# Designing a nanobody against an ANR family transcriptional regulator

This largely helical site mixes exposed hydrophobic side chains with charges of both signs. A binder has to cover the former without stranding the latter away from water or a polar partner. The target is an ANR family transcriptional regulator from Gammaproteobacteria, and the binder is a nanobody. All structures and effects described here are model predictions, untested by experiment.

Target sequence: MSRRPKVDRDVLEEAYRKAAETAAAMERSGNYARAGELWGEAAKQAVTLKQREWCNMRKTYCKTWQGKREKRQ

Starting nanobody: EVKLVESGGGLVQPGGSLRLSCAASGSIFGFKYMGWYRQTPGKQRDLVADISRGGITLYGDSVKGRFTISRDNTKNTVYLQMNSLKPEDTAVYYCYGIDSSYDLYWGQGTQVTVSS

Predicted complex (target, then binder):
């Protein structure tokens, strides 16, 4: 088996940041369907466990969107 | 540099129609998603409409049945046909695009005013 390729951490962090920032922008605009999809993409590009957990938490929030902002009975 | 340029805003009477356009200029490989949101004074931003490259659409509840989003992928342009306009549709309408690298691009907004 060949050795695993070495990947530049700065490149990975930039990819994560772009995906996460775009997901957050869609969430702020109320597009929860798109935001949830984009948080899932950001989770795939997360460099740390904390980043991945955060993205998965936001994805779940967007799928249910009622949990934190909805004032329904 | 990639820029999104909106056009078609203006003043219209209740019941009237407007068609917004938003075109990308500069070097771009195309958008995975394009869409519109609006900012109404005193309210949070609303999703108006979103459309994928494949034509899958999403609409905000308040505009369903009255607004239609469409896109021309060869021109990197998105359109919003707004029919049966009401005073509550008065807002600044912002275009956006998301490319395949998930970079987000914004328009600067165009004013739509629905008033007698």

Numbering runs sequentially along each chain, not by an antibody scheme. Each mutant is compared with the reference, the best design up to that point.

## 1. Tyrosine 33 to methionine

The binder's Tyr33, in CDR1, lies against the target's Arg34 and hydrogen-bonds to its Glu37. With methionine here, predicted affinity falls, and the reference stands. The mutant has no reliable modelled pose, but methionine offers neither a flat ring for the arginine nor a hydroxyl for the glutamate.

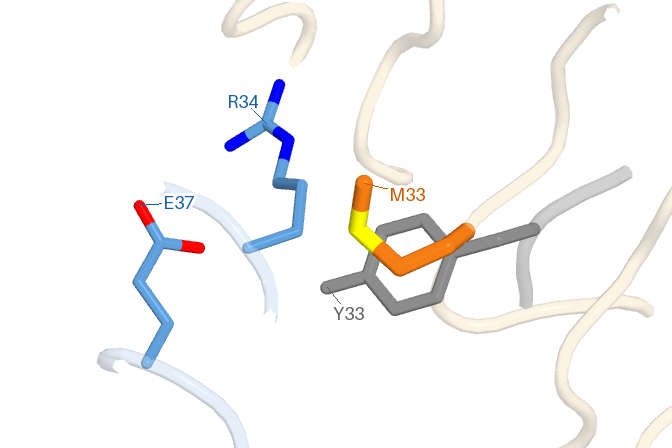
Tyrosine 33 to methionine beside target Arg34 and Glu37, with the old side chain gray, the new one orange and target residues blue. These views use one predicted model apiece and draw its polar contacts as dashes; the discussion ignores those that don't recur across predictions.

## 2. Tyrosine 33 to aspartate

The same tyrosine, partner to target Arg34 and Glu37, becomes a short acid. The change is predicted to be harmful and is dropped. Again the binding geometry is uncertain. Aspartate could in principle pair with the arginine, but it gives up the ring and may repel Glu37.

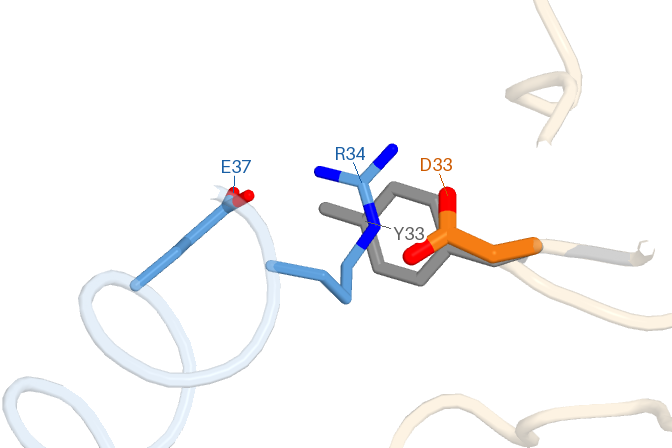
Tyrosine 33 to aspartate, overlaid on the reference pose, with target Arg34 and Glu37.

## 3. Leucine 58 to asparagine

In CDR2, the binder's Leu58 rests against target Ala33. Asparagine is expected to enhance affinity greatly, and this mutant becomes the reference. Asn58 hydrogen-bonds to the target's loop residue Asn31, while the binder's framework Tyr37 gains hydrogen bonds to target Ser29 and Asn31. A polar network around this loop is probably worth more than leucine's contact with a small alanine.

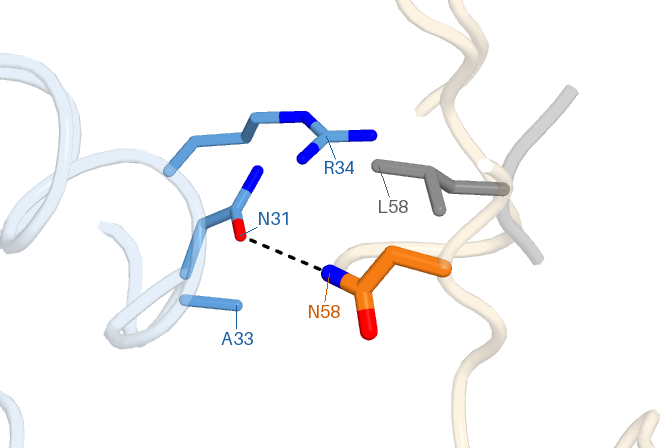
Leucine 58 to asparagine, with target Asn31, Ala33 and Arg34.

## 4. Leucine 104 to glutamate

The binder's Leu104, in CDR3, covers part of target Met26. Predicted affinity is much lower with glutamate, so leucine stays. Glu104 touches target Thr22 instead. The likely cost is lost hydrophobic cover for the methionine, together with a charge that has no positive partner.

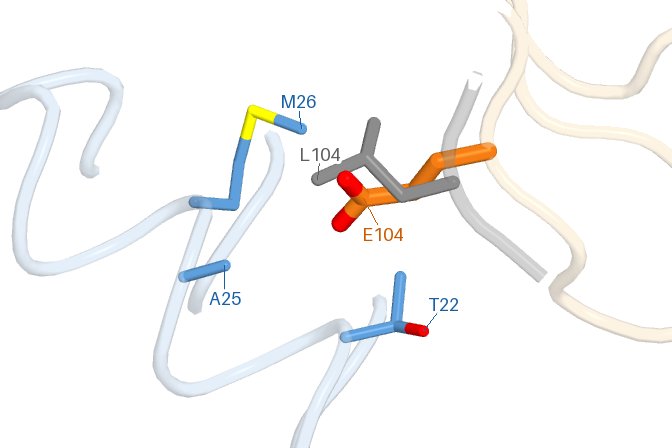
Leucine 104 to glutamate, with target Thr22, Ala25 and Met26.

## 5. Aspartate 50 to tyrosine

The binder's Asp50, in CDR2, forms a salt bridge with target Arg34 and a hydrogen bond with Asn31. Tyrosine makes predicted affinity fall sharply and is not kept. No dependable pose emerges. Removing the charge forfeits the salt bridge, and the ring may also crowd this polar junction.

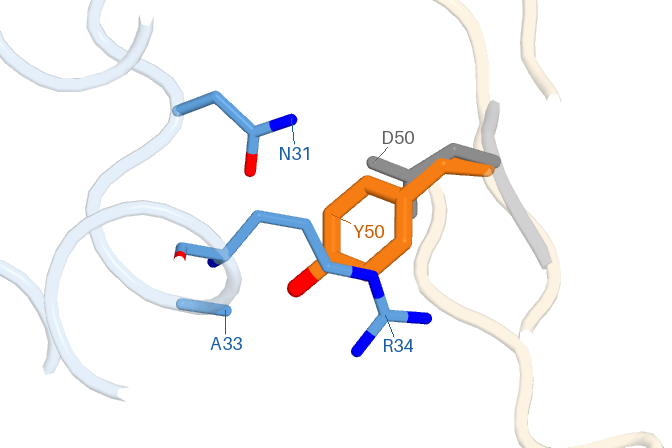
Aspartate 50 to tyrosine, overlaid on the reference pose, with target Asn31, Ala33 and Arg34.

## 6. Isoleucine 56 to serine

Also in CDR2, the binder's Ile56 only grazes target Arg34. Serine is predicted to be helpful and joins Asn58 in the reference. The backbone at position 56 now hydrogen-bonds to Arg34. A smaller side chain may let the main chain approach the arginine, while removing a hydrophobic group that was doing little.

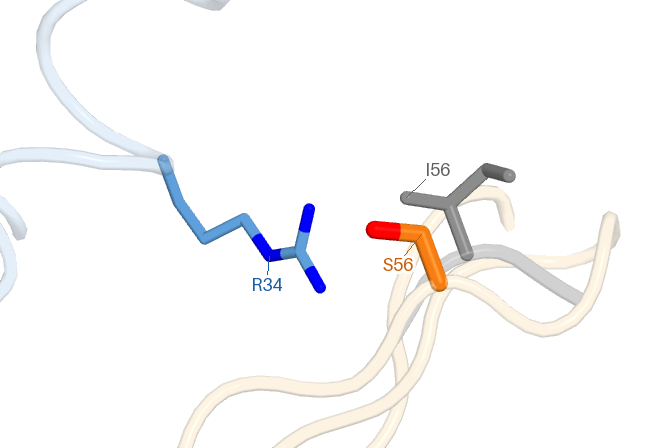
Isoleucine 56 to serine, with target Arg34.

## 7. Tyrosine 96 to asparagine

At the base of CDR3, the binder's Tyr96 sits against target Met26. Asparagine is predicted to be harmless but brings no gain, so tyrosine is retained. Asn96 hardly reaches Met26. Elsewhere, the binder's Tyr33 loses target Leu38, and the hydrogen bonds from its Tyr37 to target Ser29 and its Ser56 to target Arg34 disappear. Two gains may compensate: the binder's Trp106 meets Met26, and its Leu47 forms a backbone hydrogen bond with Ser29.

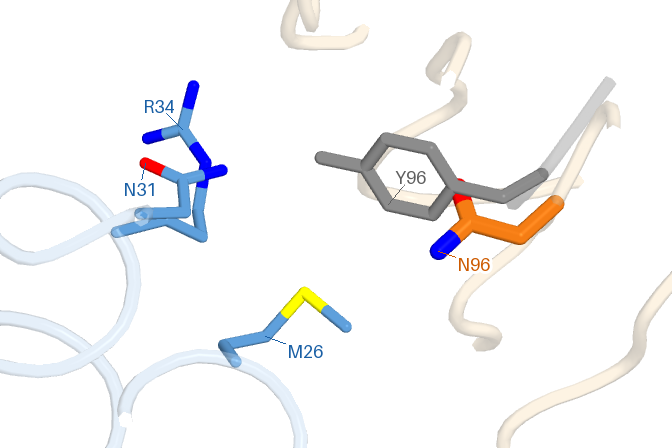
Tyrosine 96 to asparagine, with target Met26, Asn31 and Arg34.

## 8. Tyrosine 33 to tryptophan

In the current reference, the binder's Tyr33 contacts target Arg34 and Leu38 and hydrogen-bonds to Glu37. Tryptophan is expected to reduce affinity substantially and is set aside. Trp33 keeps all those interactions and also lies against Glu37, so the contacts do not explain the loss. The larger ring may simply fit less comfortably.

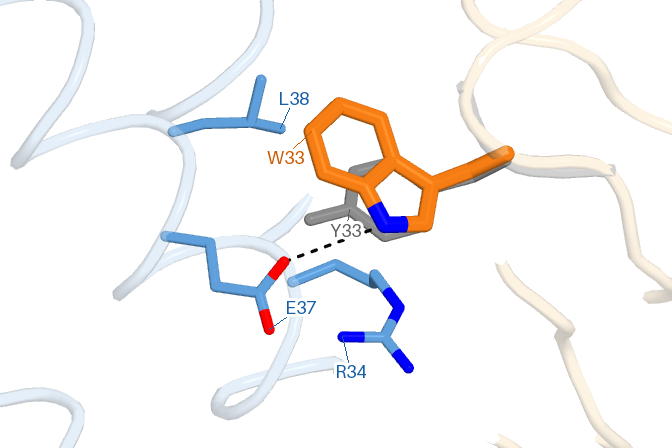
Tyrosine 33 to tryptophan, with target Arg34, Glu37 and Leu38.

## 9. Isoleucine 98 to phenylalanine

The binder's Ile98, in CDR3, nestles among target Thr22, Met26 and Leu38. With phenylalanine, predicted affinity falls steeply, and isoleucine remains. The ring touches the same residues, but its neighbours shift. The binder's Tyr96, Tyr102 and Asp103 lose their packing against target Met26, Glu41 and Lys18, respectively. Its Lys32 gains a salt bridge to Glu41, and its Ser101 and Tyr102 reach Lys18. The added bulk plausibly pushes the loop into a poorer fit.

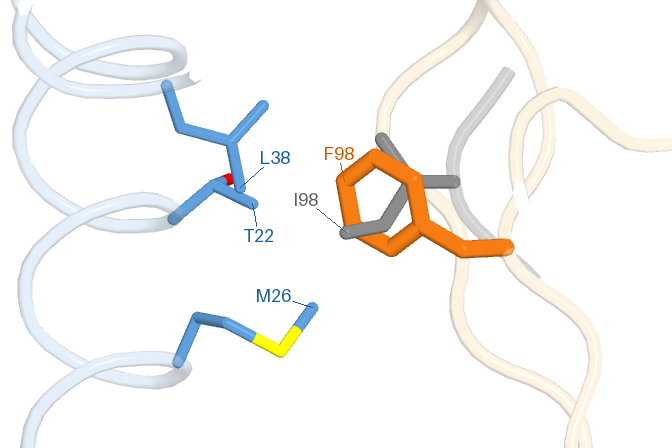
Isoleucine 98 to phenylalanine, with target Thr22, Met26 and Leu38.

## 10. Tyrosine 96 to histidine

The binder's Tyr96, which contacts target Met26, becomes a smaller ring. Predicted affinity is lower, and the reference is unchanged. His96 still meets Met26, but the binder's Leu104 trades that methionine for target Thr22, and its Ile98 loses target Leu38. Since asparagine is tolerated here, this disturbed packing is a likelier cause than smaller size or polarity alone.

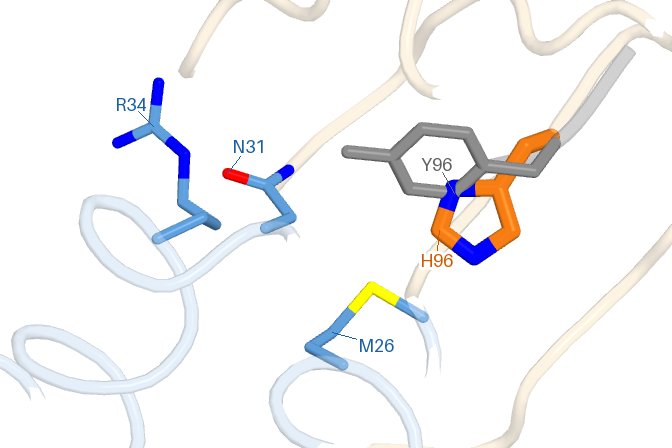
Tyrosine 96 to histidine, with target Met26, Asn31 and Arg34.

## 11. Aspartate 50 to glutamate

The binder's Asp50 hydrogen-bonds to target Asn31 and lies against Arg34, forming a salt bridge. Glutamate keeps the charge and adds a methylene. It is predicted to be very harmful and is discarded. The complex cannot be placed with confidence. Charge alone is evidently insufficient, and the carboxylate probably needs aspartate's shorter reach to serve both partners.

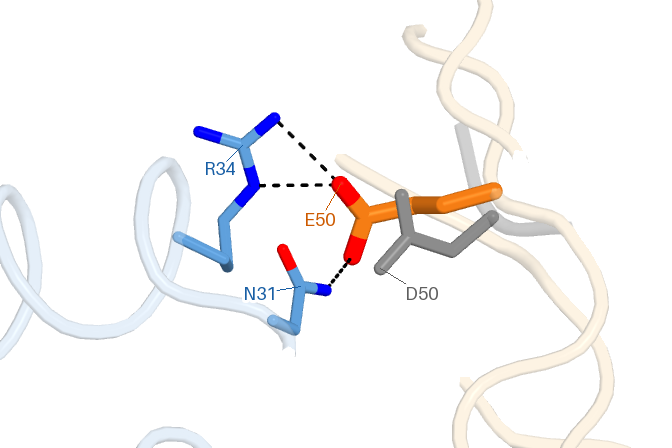
Aspartate 50 to glutamate, with target Asn31 and Arg34.

## 12. Leucine 104 to glutamate, with Ser56 present

This change returns on the reference carrying Ser56, where the binder's Leu104 still covers target Met26. Predicted affinity is again far lower, and leucine is kept. Glu104 only brushes target Thr22 and Ala25, and the binder's Ile98 loses target Leu38. The same result in both backgrounds suggests that a charge is poorly suited to this hydrophobic patch.

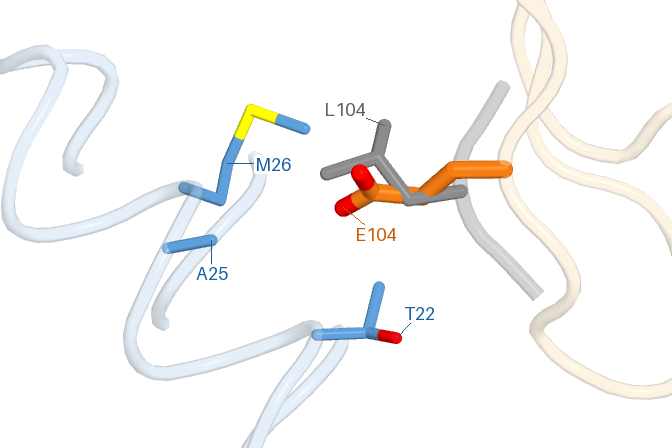
Leucine 104 to glutamate in the Ser56 background, with target Thr22, Ala25 and Met26.

## 13. Tyrosine 102 to asparagine

The binder's Tyr102, in CDR3, touches target Ala19, Leu38 and Glu41. It also hydrogen-bonds to Glu41 and, through its backbone, to Thr22. With asparagine, predicted affinity rises, making this mutant the reference. Asn102 keeps only the Ala19 contact and the backbone bond to Thr22. The contacts do not account for the gain, though a compact residue may let the loop settle with less strain.

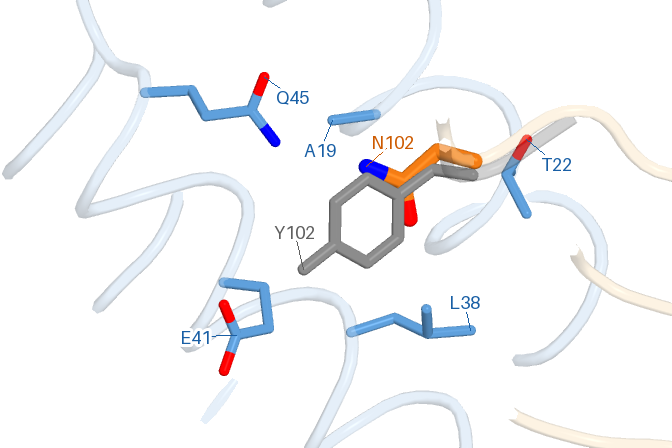
Tyrosine 102 to asparagine, with target Ala19, Thr22, Leu38, Glu41 and Gln45.

## 14. Tyrosine 33 to glutamine

The binder's Tyr33 now lies against target Arg34, Glu37 and Leu38, still hydrogen-bonding to Glu37. Glutamine is expected to reduce affinity severely and is not adopted. Its modelled pose is unreliable. An amide could donate a hydrogen bond, so this result, alongside the other replacements, suggests that the size and shape of tyrosine's ring matter too.

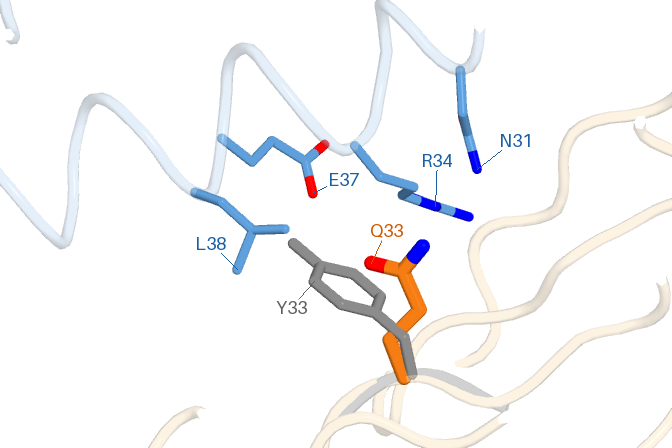
Tyrosine 33 to glutamine, overlaid on the reference pose, with target Asn31, Arg34, Glu37 and Leu38.

## 15. Asparagine 102 to glutamine

The binder's Asn102 touches target Ala19 and hydrogen-bonds through its backbone to Thr22. Lengthening it to glutamine is predicted to be harmful, so asparagine stays. Gln102 keeps those interactions, reaches target Leu38, and hydrogen-bonds to the backbones of Ala19 and Leu38. The binder's Tyr37 gains target Met26, while its Asp103 loses packing against target Lys18. As with tyrosine, more contact does not help, perhaps because a longer side chain strains the loop.

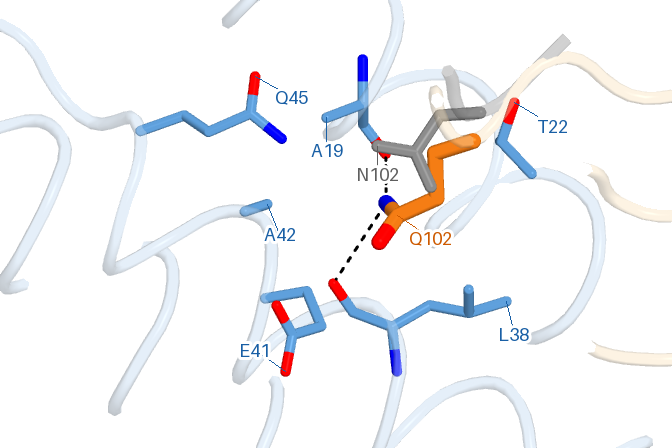
Asparagine 102 to glutamine, with target Ala19, Thr22, Leu38, Glu41, Ala42 and Gln45.

## 16. Aspartate 50 to threonine

The binder's Asp50, which links target Asn31 and Arg34, becomes small and neutral. Predicted affinity falls heavily, and the reference stands. No trustworthy pose is found. Threonine cannot form the salt bridge, so, with the tyrosine and glutamate results, this points to a need for both negative charge and short length.

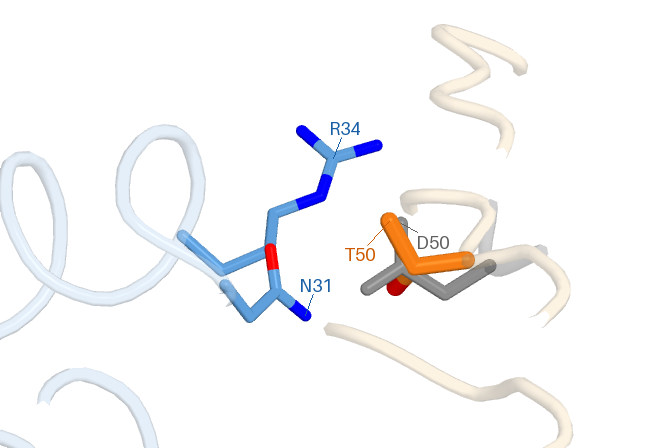
Aspartate 50 to threonine, overlaid on the reference pose, with target Asn31 and Arg34.

## What this target wants from a binder

The best design is mutant 13, which combines leucine 58 to asparagine, isoleucine 56 to serine and tyrosine 102 to asparagine. Its predicted affinity is much higher than the starting nanobody's, and its interface is modelled with confidence.

Final nanobody: EVKLVESGGGLVQPGGSLRLSCAASGSIFGFKYMGWYRQTPGKQRDLVADISRGGSTNYGDSVKGRFTISRDNTKNTVYLQMNSLKPEDTAVYYCYGIDSSNDLYWGQGTQVTVSS

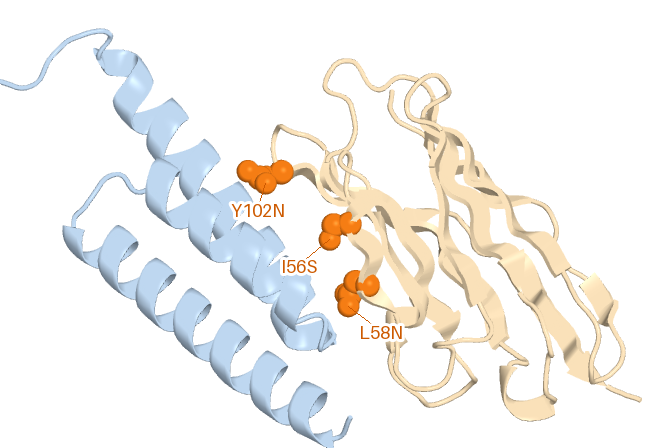
The final complex, with the target pale blue, the binder pale orange and the side chains that differ from the start as orange spheres.

Around the target's Ser29, Asn31 and Arg34, the predictions favor closely fitted polar groups. On the binder, that means aspartate at 50 for the salt bridge, asparagine at 58 for Asn31, and a small residue such as serine at 56. Tyrosine at 33 outperforms every replacement tried, spanning target Arg34, Glu37 and Leu38. The binder's Tyr37 and Leu47 support this region but were never varied.

Over the target's Thr22, Met26 and Leu38, they favor moderately sized aliphatic side chains: the binder's Ile98 and Leu104. Its position 96 accepts tyrosine or asparagine, though histidine fares less well. Near target Ala19, compact asparagine is preferred at binder position 102, next to the untested salt bridge from binder Asp103 to target Lys18.

The predictions argue against changing the length or charge at binder position 50, enlarging 33 or 98, and placing an acid at 104. They also caution against judging by added contacts: at 102, the residue that touches the least of the target has the highest predicted affinity.